# Reading a Minibinder Interface, Edit by Edit

The target is a Pyridoxamine 5'-phosphate oxidase N-terminal domain-containing protein, and the sequence shown may be only one domain of it.

Target sequence: MDVGSAVCEQAQRERIFQGAEDCMKELKAVILDYLSQTKLLQIGTTKNNKPWVATVWFAHDKDFNFYFISHRERRHSDELSENPNVAGTIVAPHTLGSGEKVVGLQFEGVAEEIEDEKELENALDVYYSRYPNADRIPHEQFHNGVACYVIHPKTLVLFDQVDYFDNPRHELKL

Starting binder, a 65-residue minibinder: MSERIRQLYEEAKGESPLVRGVVERILRNPDLSDDQKFERLRQAQENFRAAGVEADVFKLAERLQ

The two are predicted to dock like this:
Amino acid sequence: MDVGSAVCEQAQRERIFQGAEDCMKELKAVILDYLSQTKLLQIGTTKNNKPWVATVWFAHDKDFNFYFISHRERRHSDELSENPNVAGTIVAPHTLGSGEKVVGLQFEGVAEEIEDEKELENALDVYYSRYPNADRIPHEQFHNGVACYVIHPKTLVLFDQVDYFDNPRHELKL
Amino acid sequence: MSERIRQLYEEAKGESPLVRGVVERILRNPDLSDDQKFERLRQAQENFRAAGVEADVFKLAERLQ
């Protein structure tokens, strides 16, 4: 083995590794910025091999947890309590229609009801920080028919033809 | 290696296509007032910090204008 060649390969591998880590951090930053600009999320649930989709107002944290509030009796609430595997989309507004450059996010992961009181308080603070003009649901209703849910994405895909037309698909695995 | 060379290297890292895209989209958005662009850049900087990205969003915005 040529010693000079081994040193060069090591330096290139280190730069490639550093570049991949920097690229992952940058993709996280871009997705966080996208999430900051969006408010509606479509969550897909399943029961007996039948899919369902619901639209919810959502908030996110820096770790890509997504929070939403729903009644426990909603179909998506019931389905995710039986099968926590979910998928969904978060699509930016588009006005011109087919042919317009597309920006959107899709995800898959797991969802659950937040039952711990400290976790609930933290989630609701995150949620209402996004919606300061919303009437806050009284806390006692979360011990009755209303619940706060969290989605923990495992895979996020940003598709962005506006900023990244030549290479629009960017996958982040968490 | 001199400190200046190190600084130039770090500046080059901060101009990745991903980072530049966020800033350019804000600057070129015709629906945002100057105050709204400032607030969007501030939010982008917070998101960059949260993700561990060291780029200075406002410095980049000045260079792109």

Every structure and every outcome described here was computed, not measured, so a binding effect below is always a prediction.

1. Variant 1 made the edit A51W in the starting binder. It came out behind in the prediction, and the starting binder stayed the running best. Ala51 sits on the binder's helix 3, where its small side chain packed against the target's Lys28 and Ala29. The model could not place Trp51 reliably, so its contacts cannot be described. A likely reason is size: a large indole may not fit where a methyl group did.

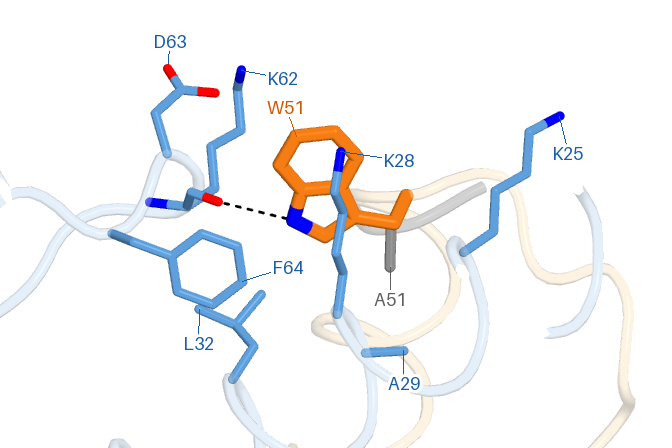
Close-up of A51W, with the old side chain in gray, the new one in orange and the target's residues, including Lys28 and Ala29, in blue. These views use one predicted model apiece and draw its polar contacts as dashes; the text counts only contacts that most of the models share.

2. Variant 2 made the edit P17H. Predicted affinity was about unchanged, and the edit was not carried forward. Pro17 lies in the loop before helix 2 and only grazed the target's Tyr164. His17 packed against that tyrosine, as two aromatic rings can, but the whole binder also shifted in its predicted pose. The new contact therefore cannot be judged on its own.

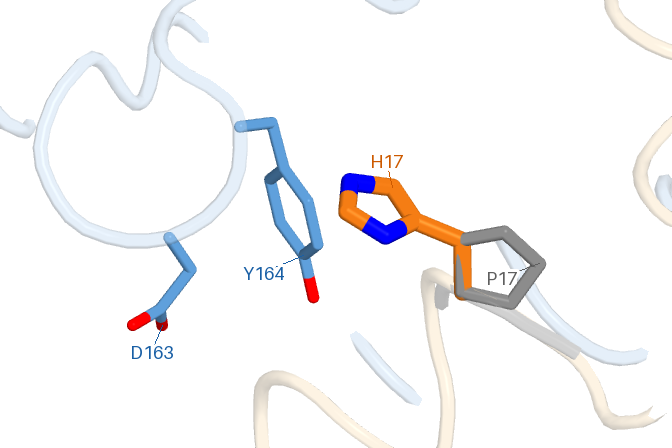
Close-up of P17H beside the target's Asp163 and Tyr164.

3. Variant 3 made the edit R40Q. This was predicted to be damaging, so the running best did not change. Arg40, on helix 3, had formed a salt bridge with the target's Asp33 while hydrogen bonding to and packing on its Gln37. Gln40 kept both contacts with Gln37 but lost the salt bridge, since glutamine carries no charge. The binder's Arg25 picked up a salt bridge with Asp33, while its Gln43 let go of the target's Ser36. The lost charge at position 40 probably mattered, and Arg25 did not make up for it.

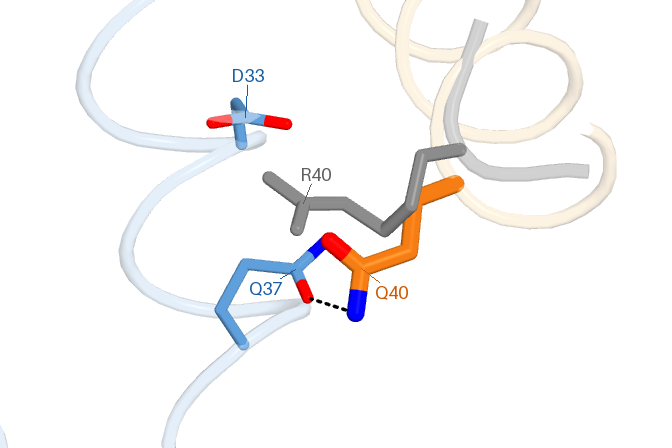
Close-up of R40Q beside the target's Asp33 and Gln37.

4. Variant 4 made the edit R25A. It was computed to be neutral, and the running best stayed in place. Arg25, on helix 2, had formed salt bridges with two acidic target residues, Asp160 and Asp163. Ala25 retained only a slight touch on Asp163. Losing two salt bridges at so little predicted cost suggests that they added little here.

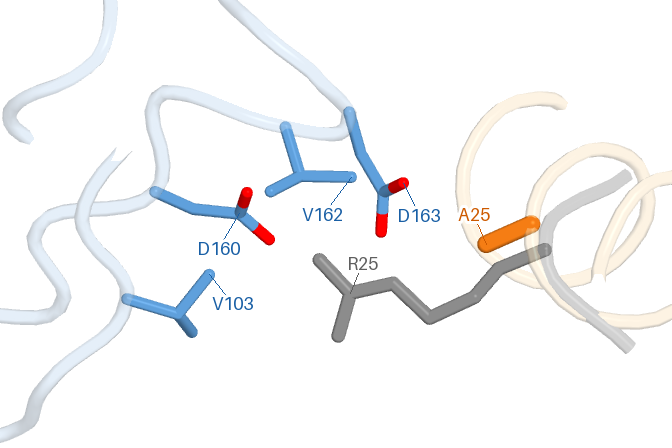
Close-up of R25A beside the target's Val103, Asp160, Val162 and Asp163.

5. Variant 5 made the edit R25H, at the same position. Again the prediction moved very little, and the edit was set aside. His25 replaced the two salt bridges with a hydrogen bond to the target's Asp163, and it also packed on that residue. A polar ring suits an acidic neighbor, yet this contact brought no clear predicted gain over arginine.

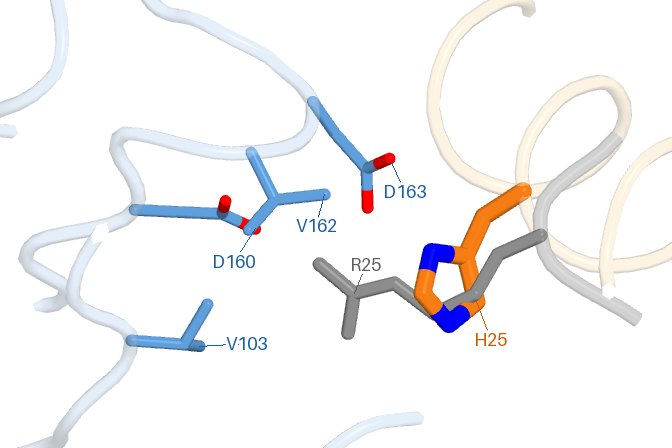
Close-up of R25H beside the target's Val103, Asp160, Val162 and Asp163.

6. Variant 6 made the edit R25E, which reversed the charge. Even this was predicted to be tolerated, with no real change, and the running best remained as it was. Glu25 packed on the target's Asp163, a pairing of like charges that would normally be expected to cost something. Elsewhere, the binder's Asn47 gained a hydrogen bond to the backbone of the target's Leu32, which may have offset part of that cost.

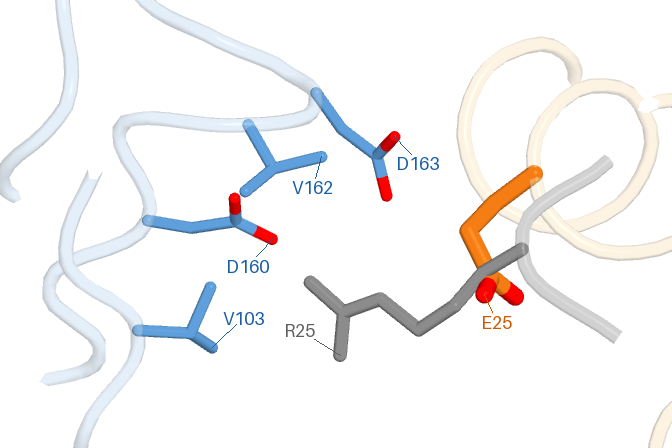
Close-up of R25E beside the target's Val103, Asp160, Val162 and Asp163.

7. Variant 7 made the edit Q45R. It came out far ahead in the prediction and became the new running best. Residue 45 is on helix 3, and neither Gln45 nor Arg45 held a steady contact with the target. The changes appeared nearby: the binder's Asn47 gained a hydrogen bond to the target's Asp33, and Phe48 now packed on Val30 as well as Ala29, while Gln43 lost its packing on Ser36. These shifts may contribute, but the contacts do not show how Arg45 would cause them.

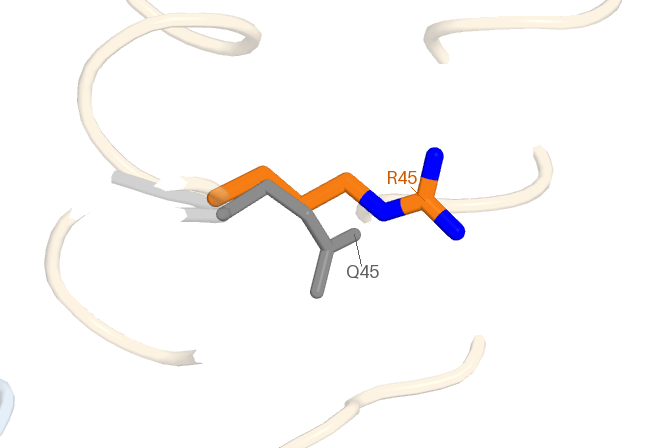
Close-up of Q45R, where no target residue is close enough to be drawn.

8. Variant 8 made the edit L32M in the binder, on top of Q45R. It was predicted to make almost no difference, and the running best was kept. The binder's Leu32 lies in a loop and had no steady contact with the target; Met32 had none either. Exchanging one nonpolar side chain for another away from the interface gives little reason to expect a change.

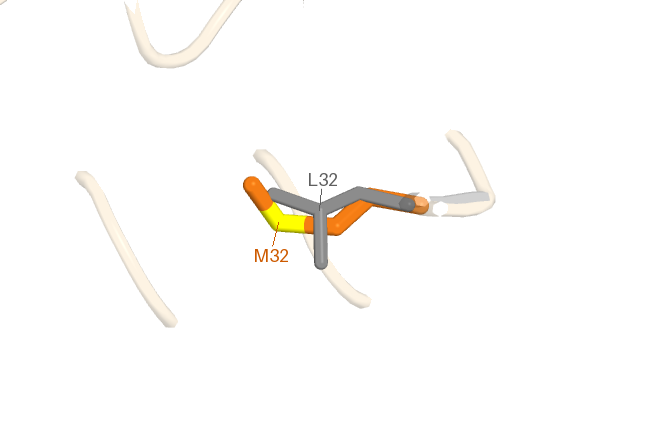
Close-up of the binder's L32M, where no target residue is close enough to be drawn.

9. Variant 9 made the edit R40M. Predicted affinity decreased sharply, and the edit was dropped. Arg40's salt bridge with the target's Asp33 and its hydrogen bond to Gln37 both vanished, leaving Met40 with a faint touch on Gln37. Arg25 swung toward the gap, gaining a salt bridge with Asp33 and a hydrogen bond to Gln37 but giving up Asp160. Methionine is long but uncharged, so it probably cannot satisfy an acidic partner.

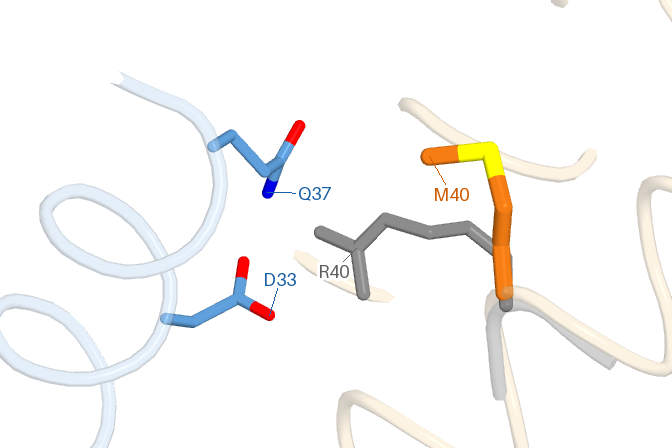
Close-up of R40M beside the target's Asp33 and Gln37.

10. Variant 10 made the edit F48M. It was computed to be unfavorable, and the running best stood. Phe48, on helix 3, had packed on the target's Ala29 and Val30. Met48 kept Ala29 but lost Val30. Both side chains are nonpolar, so the likelier problem is the loss of the broad aromatic ring that had covered both residues.

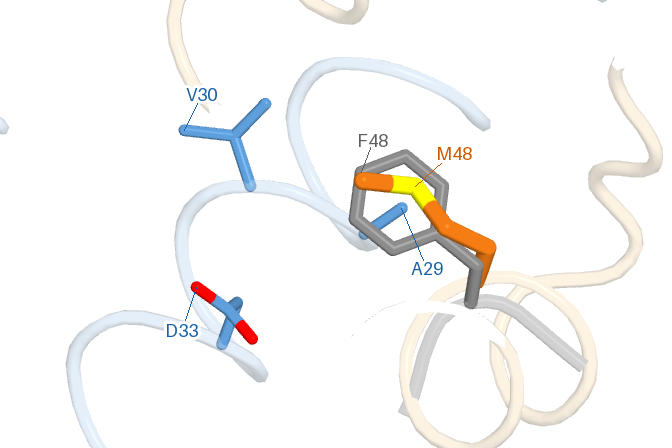
Close-up of F48M beside the target's Ala29, Val30 and Asp33.

11. Variant 11 made the edit F48V. This one fell far behind in the prediction, and Phe48 was retained. Val48, like methionine before it, packed on the target's Ala29 but no longer on Val30. The listed contacts are the same for both replacements, so they do not explain the larger drop; valine's smaller size, which fills less space, is a reasonable guess.

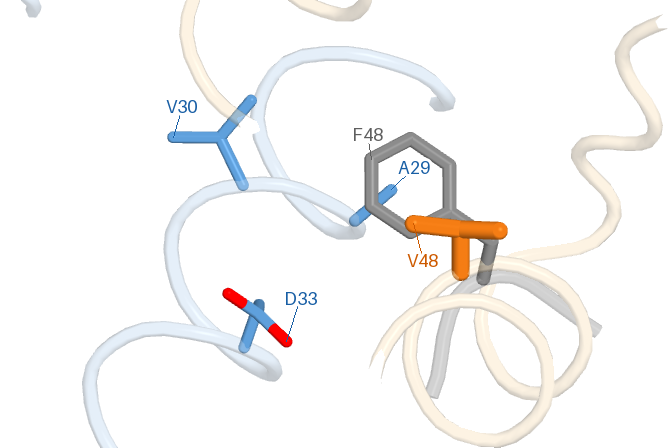
Close-up of F48V beside the target's Ala29, Val30 and Asp33.

12. Variant 12 made the edit V22R. It was predicted to be strongly damaging and was not kept. Val22, on helix 2, had packed on the target's Val30. Arg22 instead packed on Asp33 and formed a salt bridge with it, and the binder's Leu18 also lost its packing on Val30. The new charge pairing apparently did not repay the lost nonpolar contact.

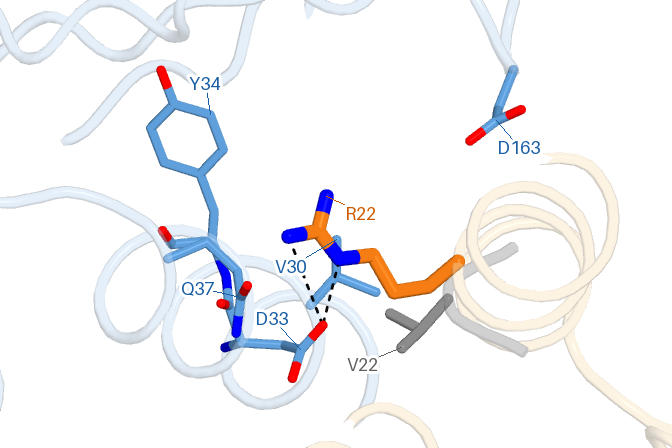
Close-up of V22R beside the target's Val30, Asp33, Tyr34, Gln37 and Asp163.

13. Variant 13 made the edit R25Q. The predicted effect was negligible, so the running best was unchanged. Arg25 had its salt bridges with the target's Asp160 and Asp163 and packed on the latter; Gln25 just brushed Asp163. This agrees with the alanine, histidine and glutamate edits made before Q45R: the prediction depends little on the side chain here.

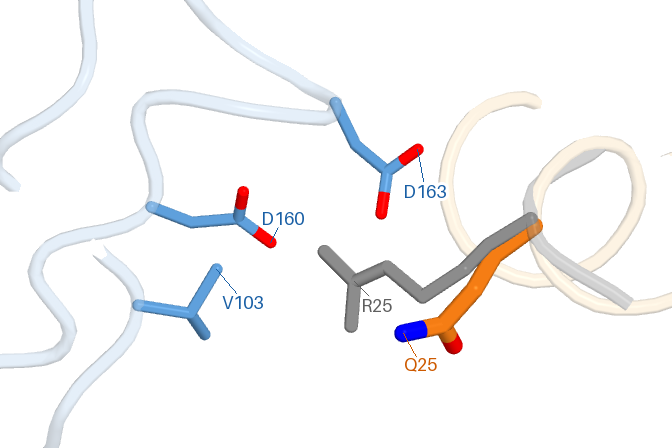
Close-up of R25Q beside the target's Val103, Asp160 and Asp163.

14. Variant 14 made the edit S16I. Predicted affinity dropped by a large margin, and Ser16 remained. This loop residue had hydrogen bonded to the target's Glu26, which Ile16 hardly met. Leu18 gained a backbone hydrogen bond to Glu26, but Phe48 lost Val30 and Val53 lost Glu26. A nonpolar side chain cannot replace serine's hydrogen bond to an acidic residue, which probably explains part of the loss.

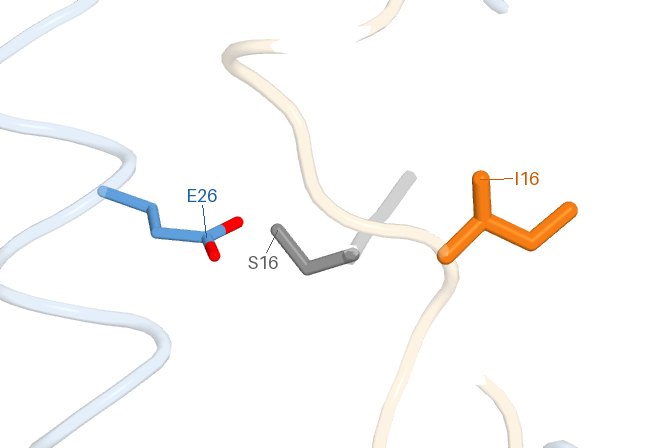
Close-up of S16I beside the target's Glu26.

15. Variant 15 made the edit L18T. It was predicted to be disadvantageous, and the running best held. Leu18, in the loop, had packed on the target's Glu26, Leu27, Val30 and Tyr164. Thr18 packed only on Glu26, though its backbone kept the hydrogen bond to Tyr164. The pose also shifted: Pro17 took over packing on Leu27, Val30 and Tyr164, while Ser16 and Asn47 lost hydrogen bonds to Glu26 and Asp33. Threonine's smaller, more polar side chain probably suits this nonpolar patch less well.

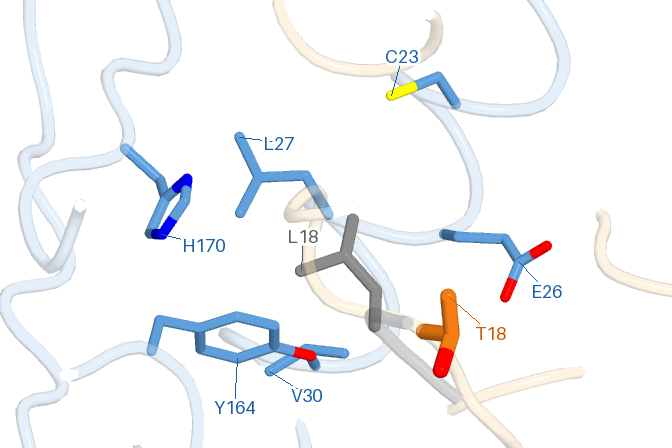
Close-up of L18T beside the target's Cys23, Glu26, Leu27, Val30, Tyr164 and His170.

16. Variant 16 made the edit R40Q again, now with Arg45 present. It was computed to be highly unfavorable, and Arg40 stayed. This time Gln40 held no steady contact with the target at all. Arg25 moved over to Asp33 and Gln37, losing Asp160, and Arg28 hydrogen bonded to the backbone of Val162. Meanwhile Asn47 lost Asp33 and Phe48 lost Val30. As before, an uncharged side chain seems a poor substitute opposite Asp33.

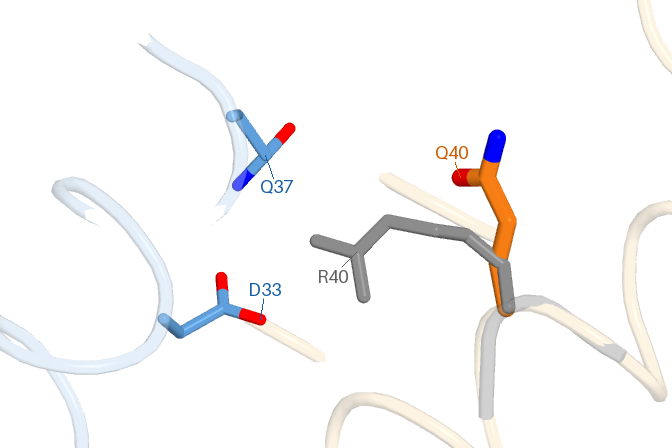
Close-up of R40Q, made in the binder carrying Arg45, beside the target's Asp33 and Gln37.

17. Variant 17 made the edit G21P. It came out ahead in the prediction and became the new running best. Gly21, on helix 2, had scarcely met the target's Asp163 and Tyr164, whereas Pro21 packed on both. Some contacts were lost: Leu18 with Val30, Arg25 with Asp160, and Arg28 with Asp163. Proline offers nonpolar surface that glycine lacks, which may outweigh those losses.

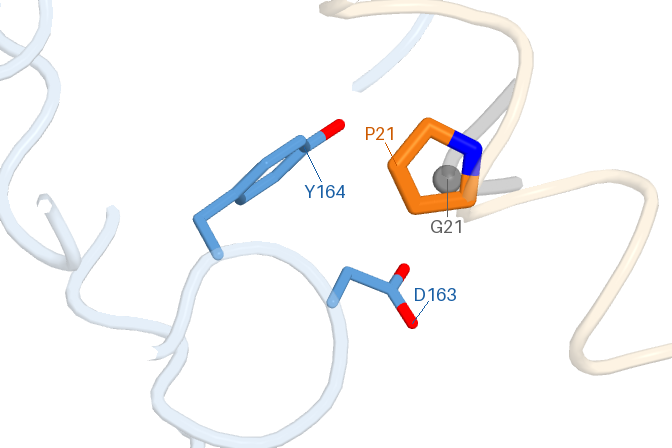
Close-up of G21P beside the target's Asp163 and Tyr164.

The overall best design is therefore the starting binder with Q45R and G21P, predicted to be far better than the start.

Final binder: MSERIRQLYEEAKGESPLVRPVVERILRNPDLSDDQKFERLRQARENFRAAGVEADVFKLAERLQ

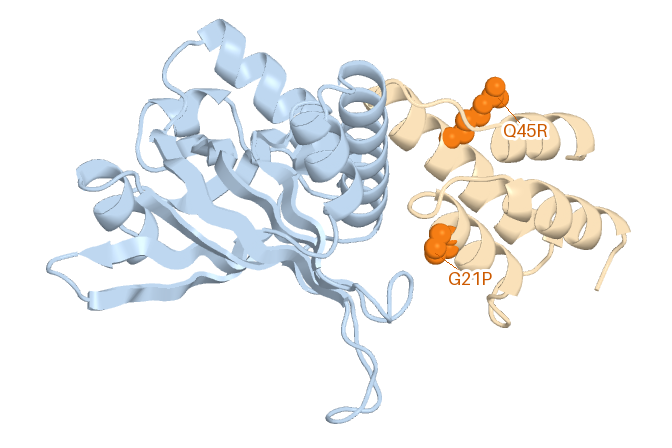
The whole final complex, with the target in pale blue, the binder in pale orange, and the side chains that differ from the start, Arg45 and Pro21, as orange spheres.

What this target wants from a binder, as far as the predictions go, is nonpolar packing framed by a few well-placed polar contacts. They favor a broad aromatic side chain at position 48 over Ala29 and Val30, a nonpolar one at 22 against Val30, and leucine rather than threonine at 18. They favor a positive charge at 40, opposite Asp33 and beside Gln37: both uncharged replacements lost ground. At 16, a small hydrogen-bonding residue suits Glu26 better than a nonpolar one.

Position 21 gained from proline's added surface near Asp163 and Tyr164. Position 51 seems to call for something small, though only tryptophan was tried and its placement was uncertain. Position 25 is permissive, so its salt bridges look like a weak place to seek gains. Arginine at 45 was strongly favored for reasons the contacts leave open. The main things to avoid are putting charge where Val22 packs, shrinking Phe48, and assuming that a new salt bridge will pay for lost nonpolar contact.